# Side-chain swaps in a nanobody against a PepSY domain-containing protein

Target, a PepSY domain-containing protein: MSAPDLTPDARRPTKPNTPPSTPAEDLGTVTQGRLQDLIRKQVVRSLGSPADLLAIHVRPLWDDRYRVNVVVGKEYTSSKIIQSYFLAADSDGNIIRSSPEVTRLY

Starting nanobody, numbered sequentially along its chain: QVQLVESGGGPVEAGGSLRLSCAASGRTFSISSTAWFRQAPGKEREFLSVLLRSGFELSIADSVKGRFTMSRDPAKITVYLQMNGLKPEDTAVYYCAATLNSEGLYFRLPGSYADWGQGTQVTVSS

Co-folded model of the target and the binder:
Amino acid sequence: MSAPDLTPDARRPTKPNTPPSTPAEDLGTVTQGRLQDLIRKQVVRSLGSPADLLAIHVRPLWDDRYRVNVVVGKEYTSSKIIQSYFLAADSDGNIIRSSPEVTRLY
Amino acid sequence: QVQLVESGGGPVEAGGSLRLSCAASGRTFSISSTAWFRQAPGKEREFLSVLLRSGFELSIADSVKGRFTMSRDPAKITVYLQMNGLKPEDTAVYYCAATLNSEGLYFRLPGSYADWGQGTQVTVSS
Repeated sequence: MSAPDLTPDARRPTKPNTPPSTPAEDLGTVTQGRLQDLIRKQVVRSLGSPADLLAIHVRPLWDDRYRVNVVVGKEYTSSKIIQSYFLAADSDGNIIRSSPEVTRLY
Repeated sequence: QVQLVESGGGPVEAGGSLRLSCAASGRTFSISSTAWFRQAPGKEREFLSVLLRSGFELSIADSVKGRFTMSRDPAKITVYLQMNGLKPEDTAVYYCAATLNSEGLYFRLPGSYADWGQGTQVTVSS
């Protein structure tokens, strides 16, 4: 599967004063965030860290599939995606497969 | 909501070292990422480094790479910035910042962080 090169979306802030969620909902949110951070870690460990790394966006798609965009730049308006991966990862964030392959460039 | 308190700043001679601490309290379990920034008089706030919840240093600014290192204690309550080879141009107020939201994080941008400490002054004399 190949995907077009995507620029980062204009970000709308979420409403920060939403009432606290239930304990189960909080745990689920932390678990999802933790997995995405593990994927970020594994992508950076494999790719290296570009000098102007701005973000690594991990978007869950379905099951264990993710779209991962490596974003560089000094500001939102000058940011660009230099790598975009469609990848499968296990529950520990280990990359099982990726398209394209994550190789060290930095 | 997380409260952050920086400490460890102060005067130091050029070439010297300091270790800054960022103590977090409140809903610290919810912290997604912690970063260090600094601001010299009359300048914009400058990104230095960011640490993921796992303790992995995701990125560090080129201006301090090789001299500064971000880390976390084993309890993951306190975050540190080890600063070596200090130069007069490192004189600034140093801030730690935290965010609870990892989605869409632009970690080099101050606007990505919801919680900030009040800062600690580092002054490097020649």

All structures and binding effects described here are computational predictions, and none comes from experimental measurement.

## 1. E103P

The E103P variant shows essentially unchanged predicted binding. In the binder's CDR3, E103 only grazes target R40, and proline makes similarly faint contact with target Q36, R40 and V58. Binder F29 gains a backbone hydrogen bond to target R34, and binder R53 settles against the same residue, without a net benefit. The starting design remains the parent sequence.

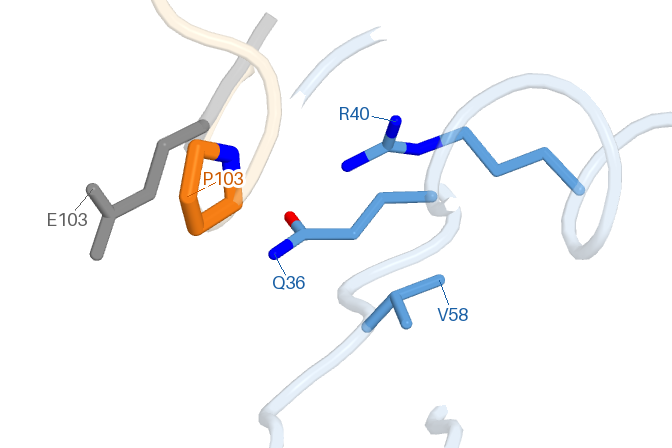
E103P near target Q36, R40 and V58, with the old side chain in gray, the new one in orange and target residues in blue. These views use one predicted model apiece and draw its polar contacts as dashes; only those that persist from model to model count as bonds in the text.

## 2. F56N

With F56N, the binder may well bind the target far less avidly. F56, in CDR2, lies against K41, V44 and R45 on a target helix, whereas the asparagine variant yields no reliable model of the complex. Valine and the hydrocarbon stems of lysine and arginine offer a nonpolar surface, which a small polar amide probably cannot cover. The swap is dropped.

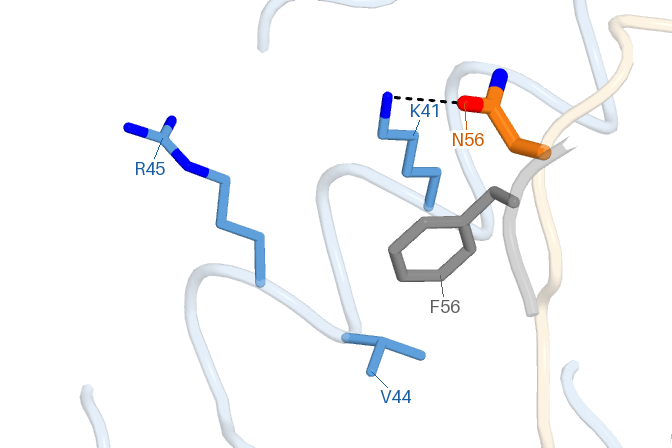
F56N with target K41, V44 and R45.

## 3. F56L

F56L is predicted to make a poorer binder than the parent sequence. Leucine retains the contacts with target K41 and V44 but not R45, and the binder repositions. Binder S54 gains a backbone hydrogen bond to target K41, while binder L58 and S59 engage target L53 and binder F107 leaves it. Hydrophobicity alone seems insufficient at position 56, where the broad ring may be needed to span all three helix residues. F56 stays.

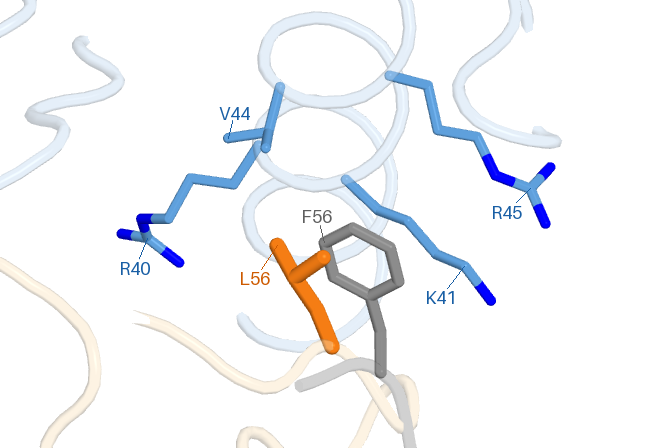
F56L with target R40, K41, V44 and R45.

## 4. F107L

The F107L variant shows much poorer predicted binding. F107, in CDR3, rests on target L53, L54 and A55, and its main chain forms a hydrogen bond with that of L54, at the start of a target strand. With leucine, the binder cannot be placed with confidence. Leucine's particular shape may disturb this pairing, but there is no dependable structure to confirm it. The parent sequence is retained.

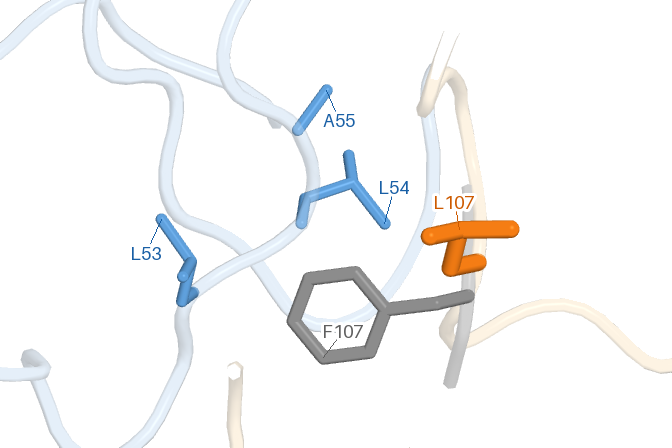
F107L with target L53, L54 and A55.

## 5. Y106N

With Y106N, the binder is expected to bind far less avidly. Y106, in CDR3, covers target L54, A55, H57 and Y76, and the asparagine variant has no dependable binding geometry. Tyrosine's large, flat side chain suits a patch of aliphatic and aromatic groups, and asparagine probably leaves much of that patch uncovered. Y106 is kept.

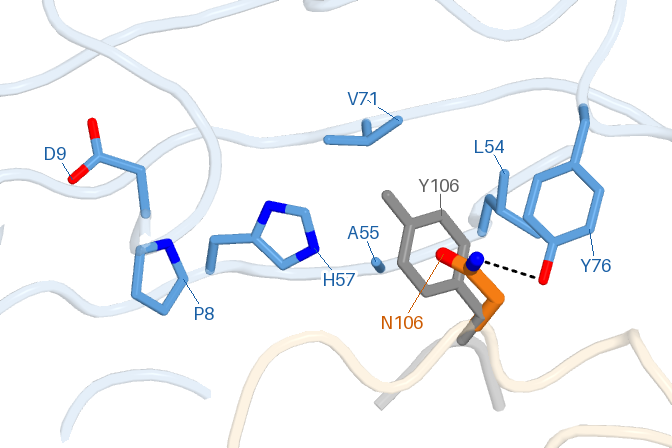
Y106N with surrounding target residues, including L54, A55, H57 and Y76.

## 6. L109I

L109I yields a binder predicted to be better than the parent sequence. At this CDR3 position, leucine contacts target L54 and Y76, while isoleucine contacts only L54 in this model. The binder shifts, and its S102 loses a backbone hydrogen bond to target R40. These losses do not explain the gain, although a side chain branched at the β-carbon may favor a better loop conformation. L109I becomes the parent sequence.

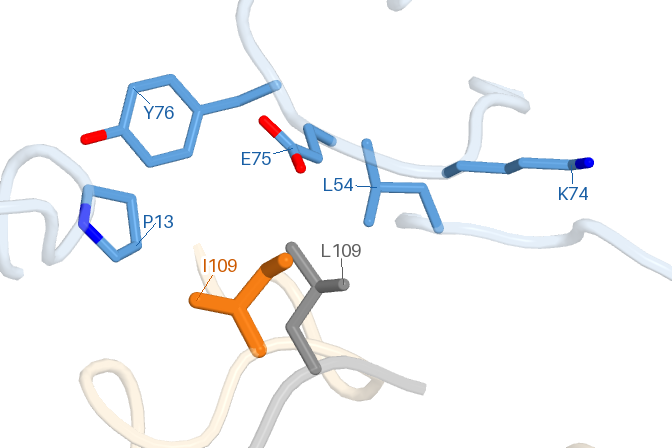
L109I with nearby target residues, including L54 and Y76.

## 7. S102E

The S102E variant shows poorer predicted binding. In the current parent sequence, CDR3 residue S102 forms a hydrogen bond with target D37. Glutamate loses this bond, lies against target G33 and makes a backbone hydrogen bond to target R40. Replacing a short hydroxyl donor with a longer, negatively charged group is plausibly unfavorable beside an aspartate. The swap is not retained.

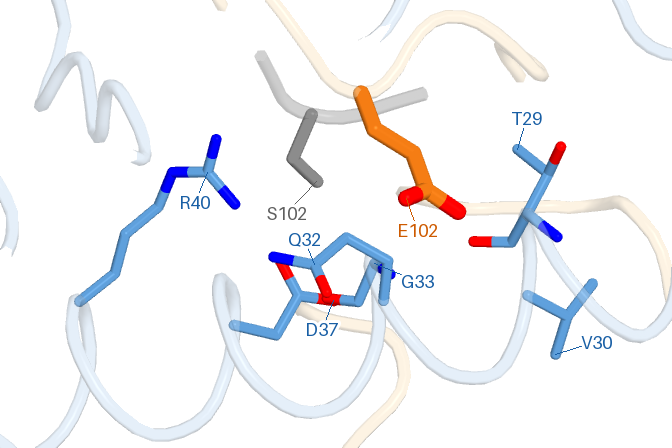
S102E with nearby target residues, including G33, D37 and R40.

## 8. G104W

With G104W, the binder may well bind the target less avidly. G104, in CDR3, only brushes target H57. Tryptophan reaches target P13, and binder S102 recovers its backbone hydrogen bond to target R40. The added contacts do not account for the decline, which may instead reflect the loop's need for glycine's flexibility or small size. The parent sequence keeps G104.

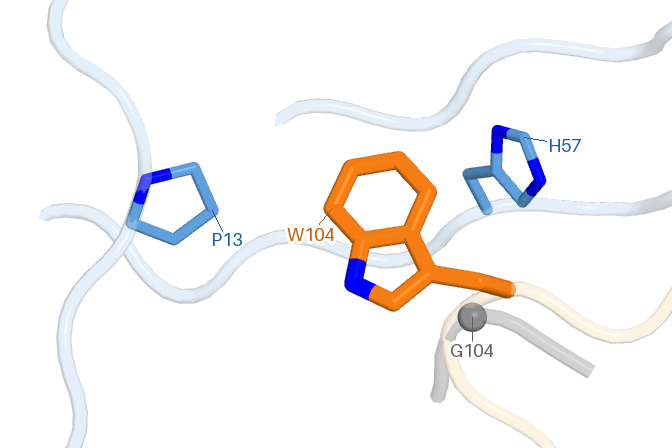
G104W with target P13 and H57.

## 9. F56K

F56K is predicted to make a far poorer binder than the parent sequence. The phenylalanine's contacts with target K41, V44 and R45 give way to a complex that cannot be modelled reliably. Lysine removes the ring and would bring a positive charge toward two basic residues. Together with the asparagine and leucine variants, this suggests that the helix prefers a broad, nonpolar partner. F56 is retained.

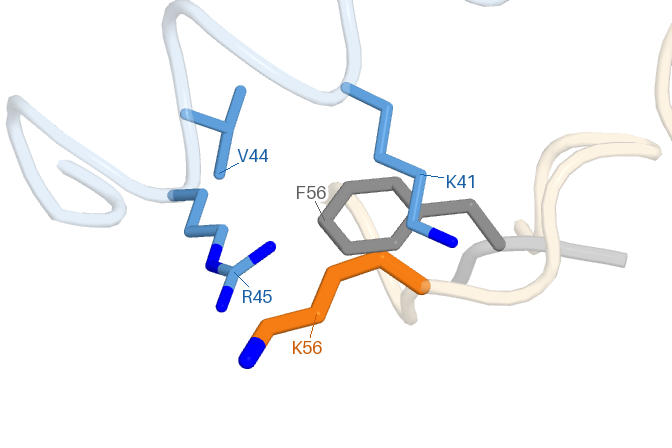
F56K with target K41, V44 and R45.

## 10. L58I

The L58I variant shows about the same predicted binding. L58, in CDR2, touches target V44 and makes a backbone hydrogen bond to target S49, whereas isoleucine touches target R40 and V44 without that bond. Binder S59 and R108 gain hydrogen bonds to the main chain of target L53, and binder S102 gains a backbone bond to target R40. Either isomer appears to fit beside V44, and the extra bonds bring no clear advantage. The parent sequence is unchanged.

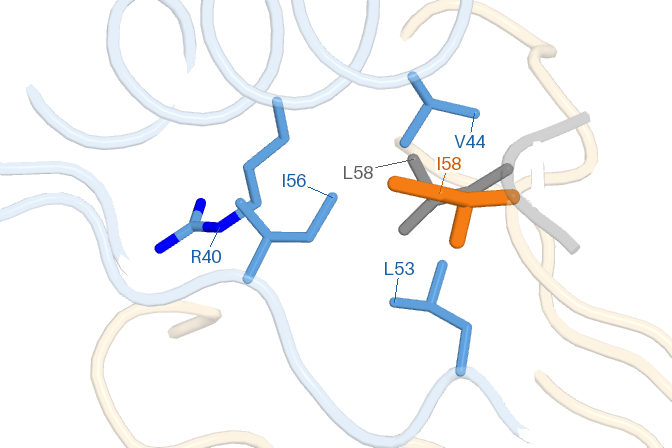
L58I with target R40, V44, L53 and I56.

## 11. S102T

With S102T, the binder may well bind the target more avidly. Threonine preserves serine's hydrogen bond to target D37 and adds contact with target R40. Binder E103 also comes to rest on target H57, and binder R108 bonds to the main chain of target L53. The extra methyl group probably supplies packing while leaving the hydroxyl within reach of the aspartate. The swap is carried forward, making L109I+S102T the parent sequence.

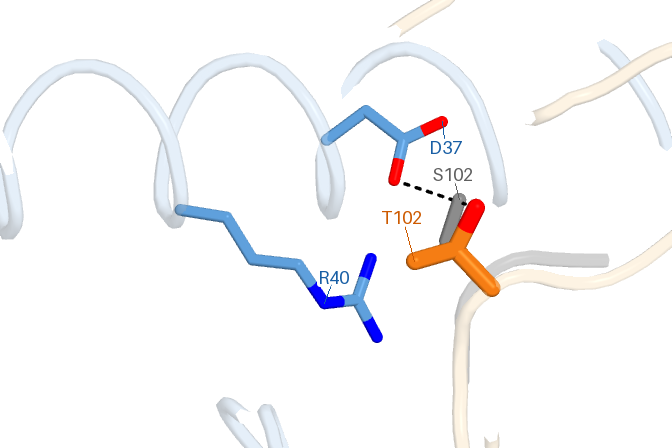
S102T with target D37 and R40.

## 12. G104W

G104W, now on the L109I+S102T background, is predicted to make a far poorer binder than the parent sequence. Glycine has no persistent target contact here, while tryptophan lies against target H57 and the binder moves. Binder S32 and T102 both lose hydrogen bonds to target D37, and T102 exchanges its packing on target R40 for a backbone bond. On both backgrounds, the bulky residue seems to cost the loop more than its new contact provides. G104 stays.

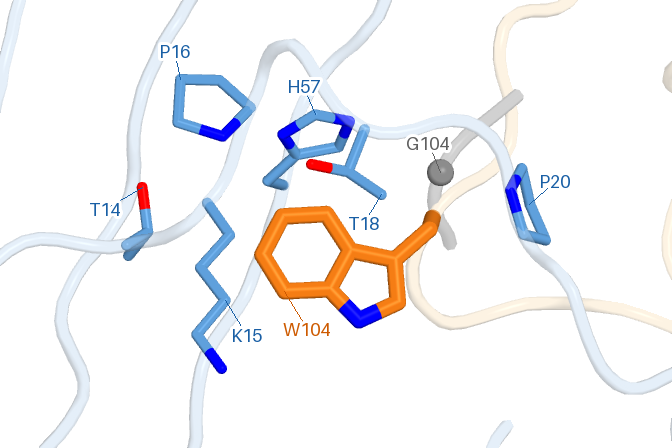
G104W with nearby target residues, including P16, P20 and H57.

## 13. L52D

The L52D variant shows much poorer predicted binding. L52, in CDR2, sits against target D37 and K41, but aspartate only skims K41. In the displaced complex, binder R53 forms a salt bridge with target D37, and binder S54 and L58 engage target K41 and R40, respectively. However, binder T102 loses its bond to target D37, and binder E103 loses both a salt bridge with target R40 and contact with target H57. Lost packing and repulsion from D37 may drive this rearrangement. The swap is dropped.

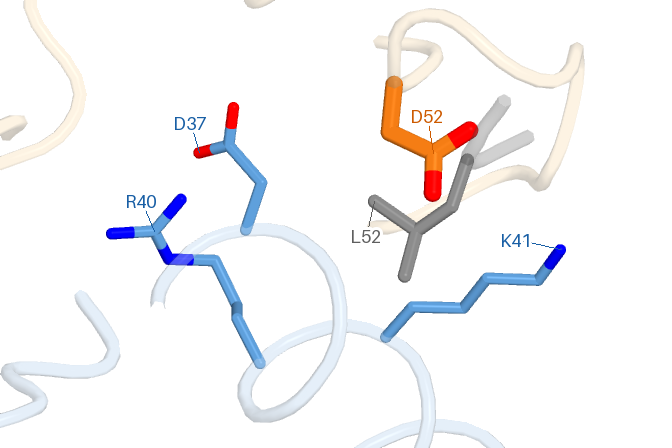
L52D with target D37, R40 and K41.

## 14. F107V

With F107V, the binder is expected to bind more avidly. Valine keeps the main-chain hydrogen bond and the packing with target L54, but gives up phenylalanine's contacts with target L53 and A55. Binder S32 also loses its hydrogen bond to target D37.

The ring is therefore dispensable in this background, although the contacts do not explain the gain. Valine's β-branching favors an extended backbone and may support the pairing with L54. Leucine, which fared badly in the starting design, lacks that branching. L109I+S102T+F107V becomes the parent sequence.

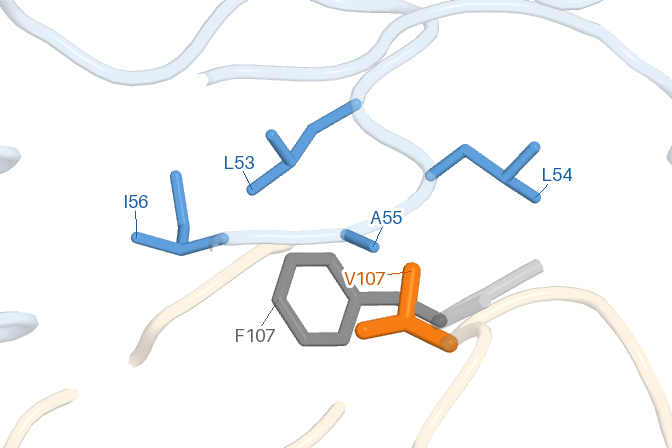
F107V with target L53, L54, A55 and I56.

## 15. Y106F

Y106F is predicted to make a far poorer binder than the parent sequence. Both rings contact target L54, A55 and Y76, yet the binder shifts and its CDR1 residue F29 loses contact with target D26. Only a hydroxyl is removed, and no hydrogen bond from it to the target is evident, so the local contacts leave the size of the loss unexplained. Given the asparagine result, both ring and hydroxyl may matter. Y106 is kept.

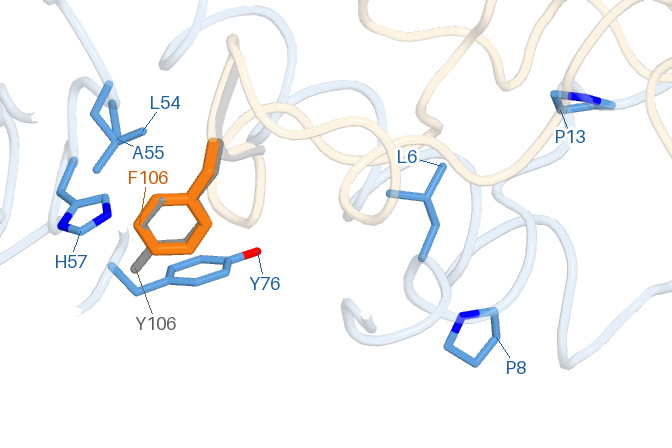
Y106F with surrounding target residues, including L54, A55 and Y76.

## 16. T102Q

The T102Q variant shows much poorer predicted binding. Threonine bonds to target D37 and lies against target R40, whereas glutamine holds no lasting contact. As the binder moves, its F29 leaves target D26, and its E103 loses contact with target H57 and a hydrogen bond to the main chain of target V58. Binder S59 gains contact with target L53. Like glutamate, glutamine is probably too long for a site suited to a short hydroxyl side chain. T102 stays.

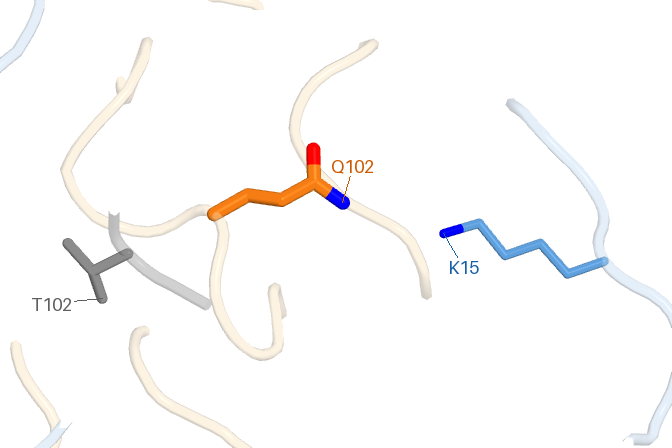
T102Q with target K15, shown with the old binder laid onto the new pose.

## 17. L105F

With L105F, the binder may well bind the target far less avidly. Both residues at this CDR3 position make only marginal contact with target L54 and A55. Nevertheless, the binder shifts, its F29 leaves target V30, and its T102 loses both the bond to target D37 and the packing on target R40. The effect appears indirect, perhaps because leucine helps to shape the loop. The swap is not retained.

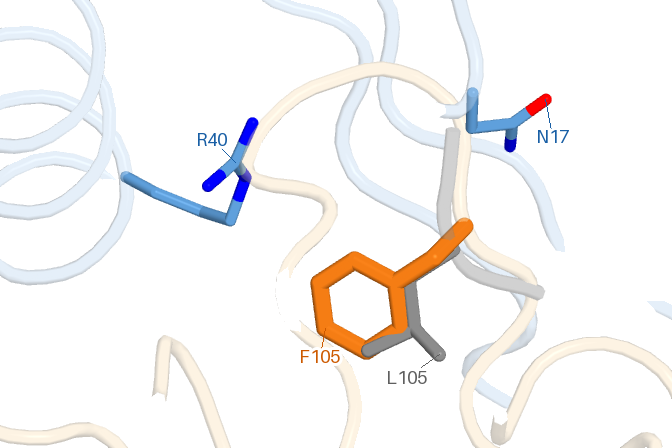
L105F with target N17 and R40.

## 18. L58Y

L58Y is predicted to make a far poorer binder than the parent sequence. Leucine contacts target V44 and makes a backbone hydrogen bond to target S49, but tyrosine leaves the binder without a credible placement. Since isoleucine is tolerated, the site may accept a medium-sized aliphatic group yet lack room for a long aromatic one with a polar tip. L58 is kept.

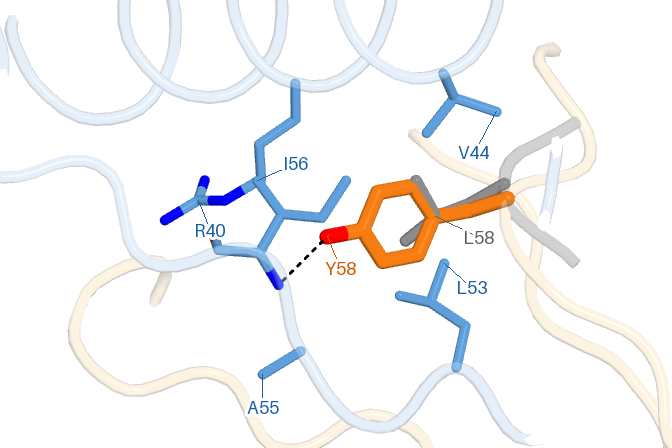
L58Y with target R40, V44, L53, A55 and I56.

## 19. L105V

The L105V variant shows much poorer predicted binding. Valine, like leucine, scarcely reaches target L54 and A55. Elsewhere, binder F29 loses its backbone hydrogen bond to target R34, and binder T102 loses its bond to target D37. A larger and a smaller residue thus both break the D37 bond, suggesting that leucine's specific shape supports CDR3. The parent sequence is retained.

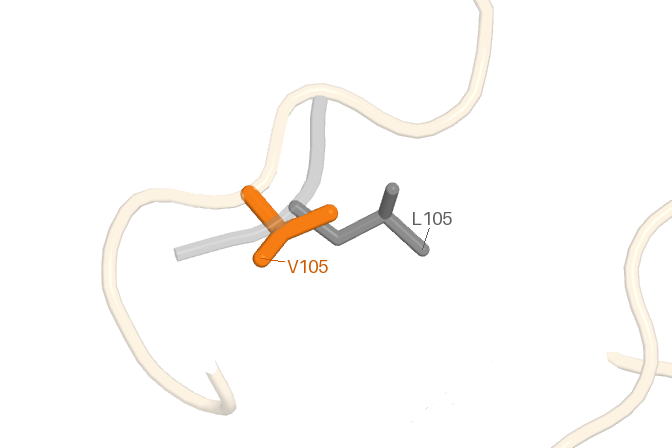
L105V, with no target residue close enough to be drawn.

## Final design and what the target favors

The best design overall is L109I+S102T+F107V. It is predicted to bind far better than the starting nanobody, with moderate confidence in the modelled interface.

Final sequence: QVQLVESGGGPVEAGGSLRLSCAASGRTFSISSTAWFRQAPGKEREFLSVLLRSGFELSIADSVKGRFTMSRDPAKITVYLQMNGLKPEDTAVYYCAATLNTEGLYVRIPGSYADWGQGTQVTVSS

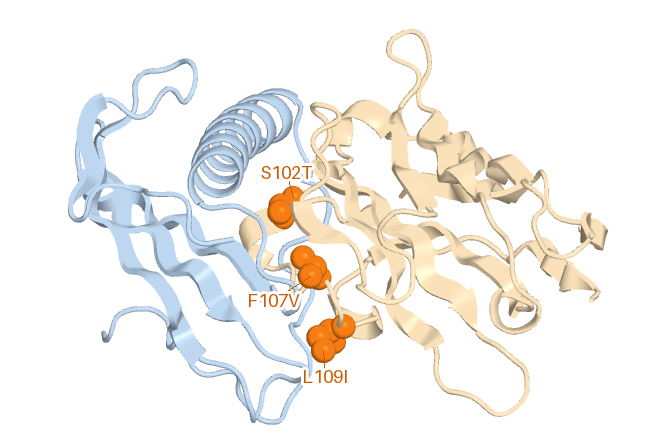
The whole final complex, with the target in pale blue, the binder in pale orange and side chains that differ from the start as orange spheres.

Along the target's helical surface, the predictions favor a broad nonpolar ring at binder position 56, covering target K41, V44 and R45. Beside it, they favor leucine at 52 and either leucine or isoleucine at 58. Binder position 102 does best with threonine, which combines a hydrogen bond to target D37 with packing on target R40. The final model also has salt bridges from binder R27 to target D26 and from binder E103 to target R40. The first is untested, and position 103 tolerates proline in the starting design.

Around target L54, the predictions favor tyrosine itself at binder position 106, valine at 107 with its main-chain hydrogen bond intact, and isoleucine at 109, which touches both L54 and Y76 of the target in the final model. All three retained swaps introduce β-branched residues into CDR3, but the preference depends on position: leucine is favored over valine at 105. Binder G104 and L105 appear worth preserving despite their minimal target contact.

The predictions disfavor small polar or basic residues at binder position 56, acidic residues at 52 or 102 near target D37, long side chains at 102, leucine at 107, and aromatic bulk at 58, 104 or 105. Added contacts alone are a poor guide here, and modest swaps that preserve the D37 bond and the L54 pairing fare best in the models.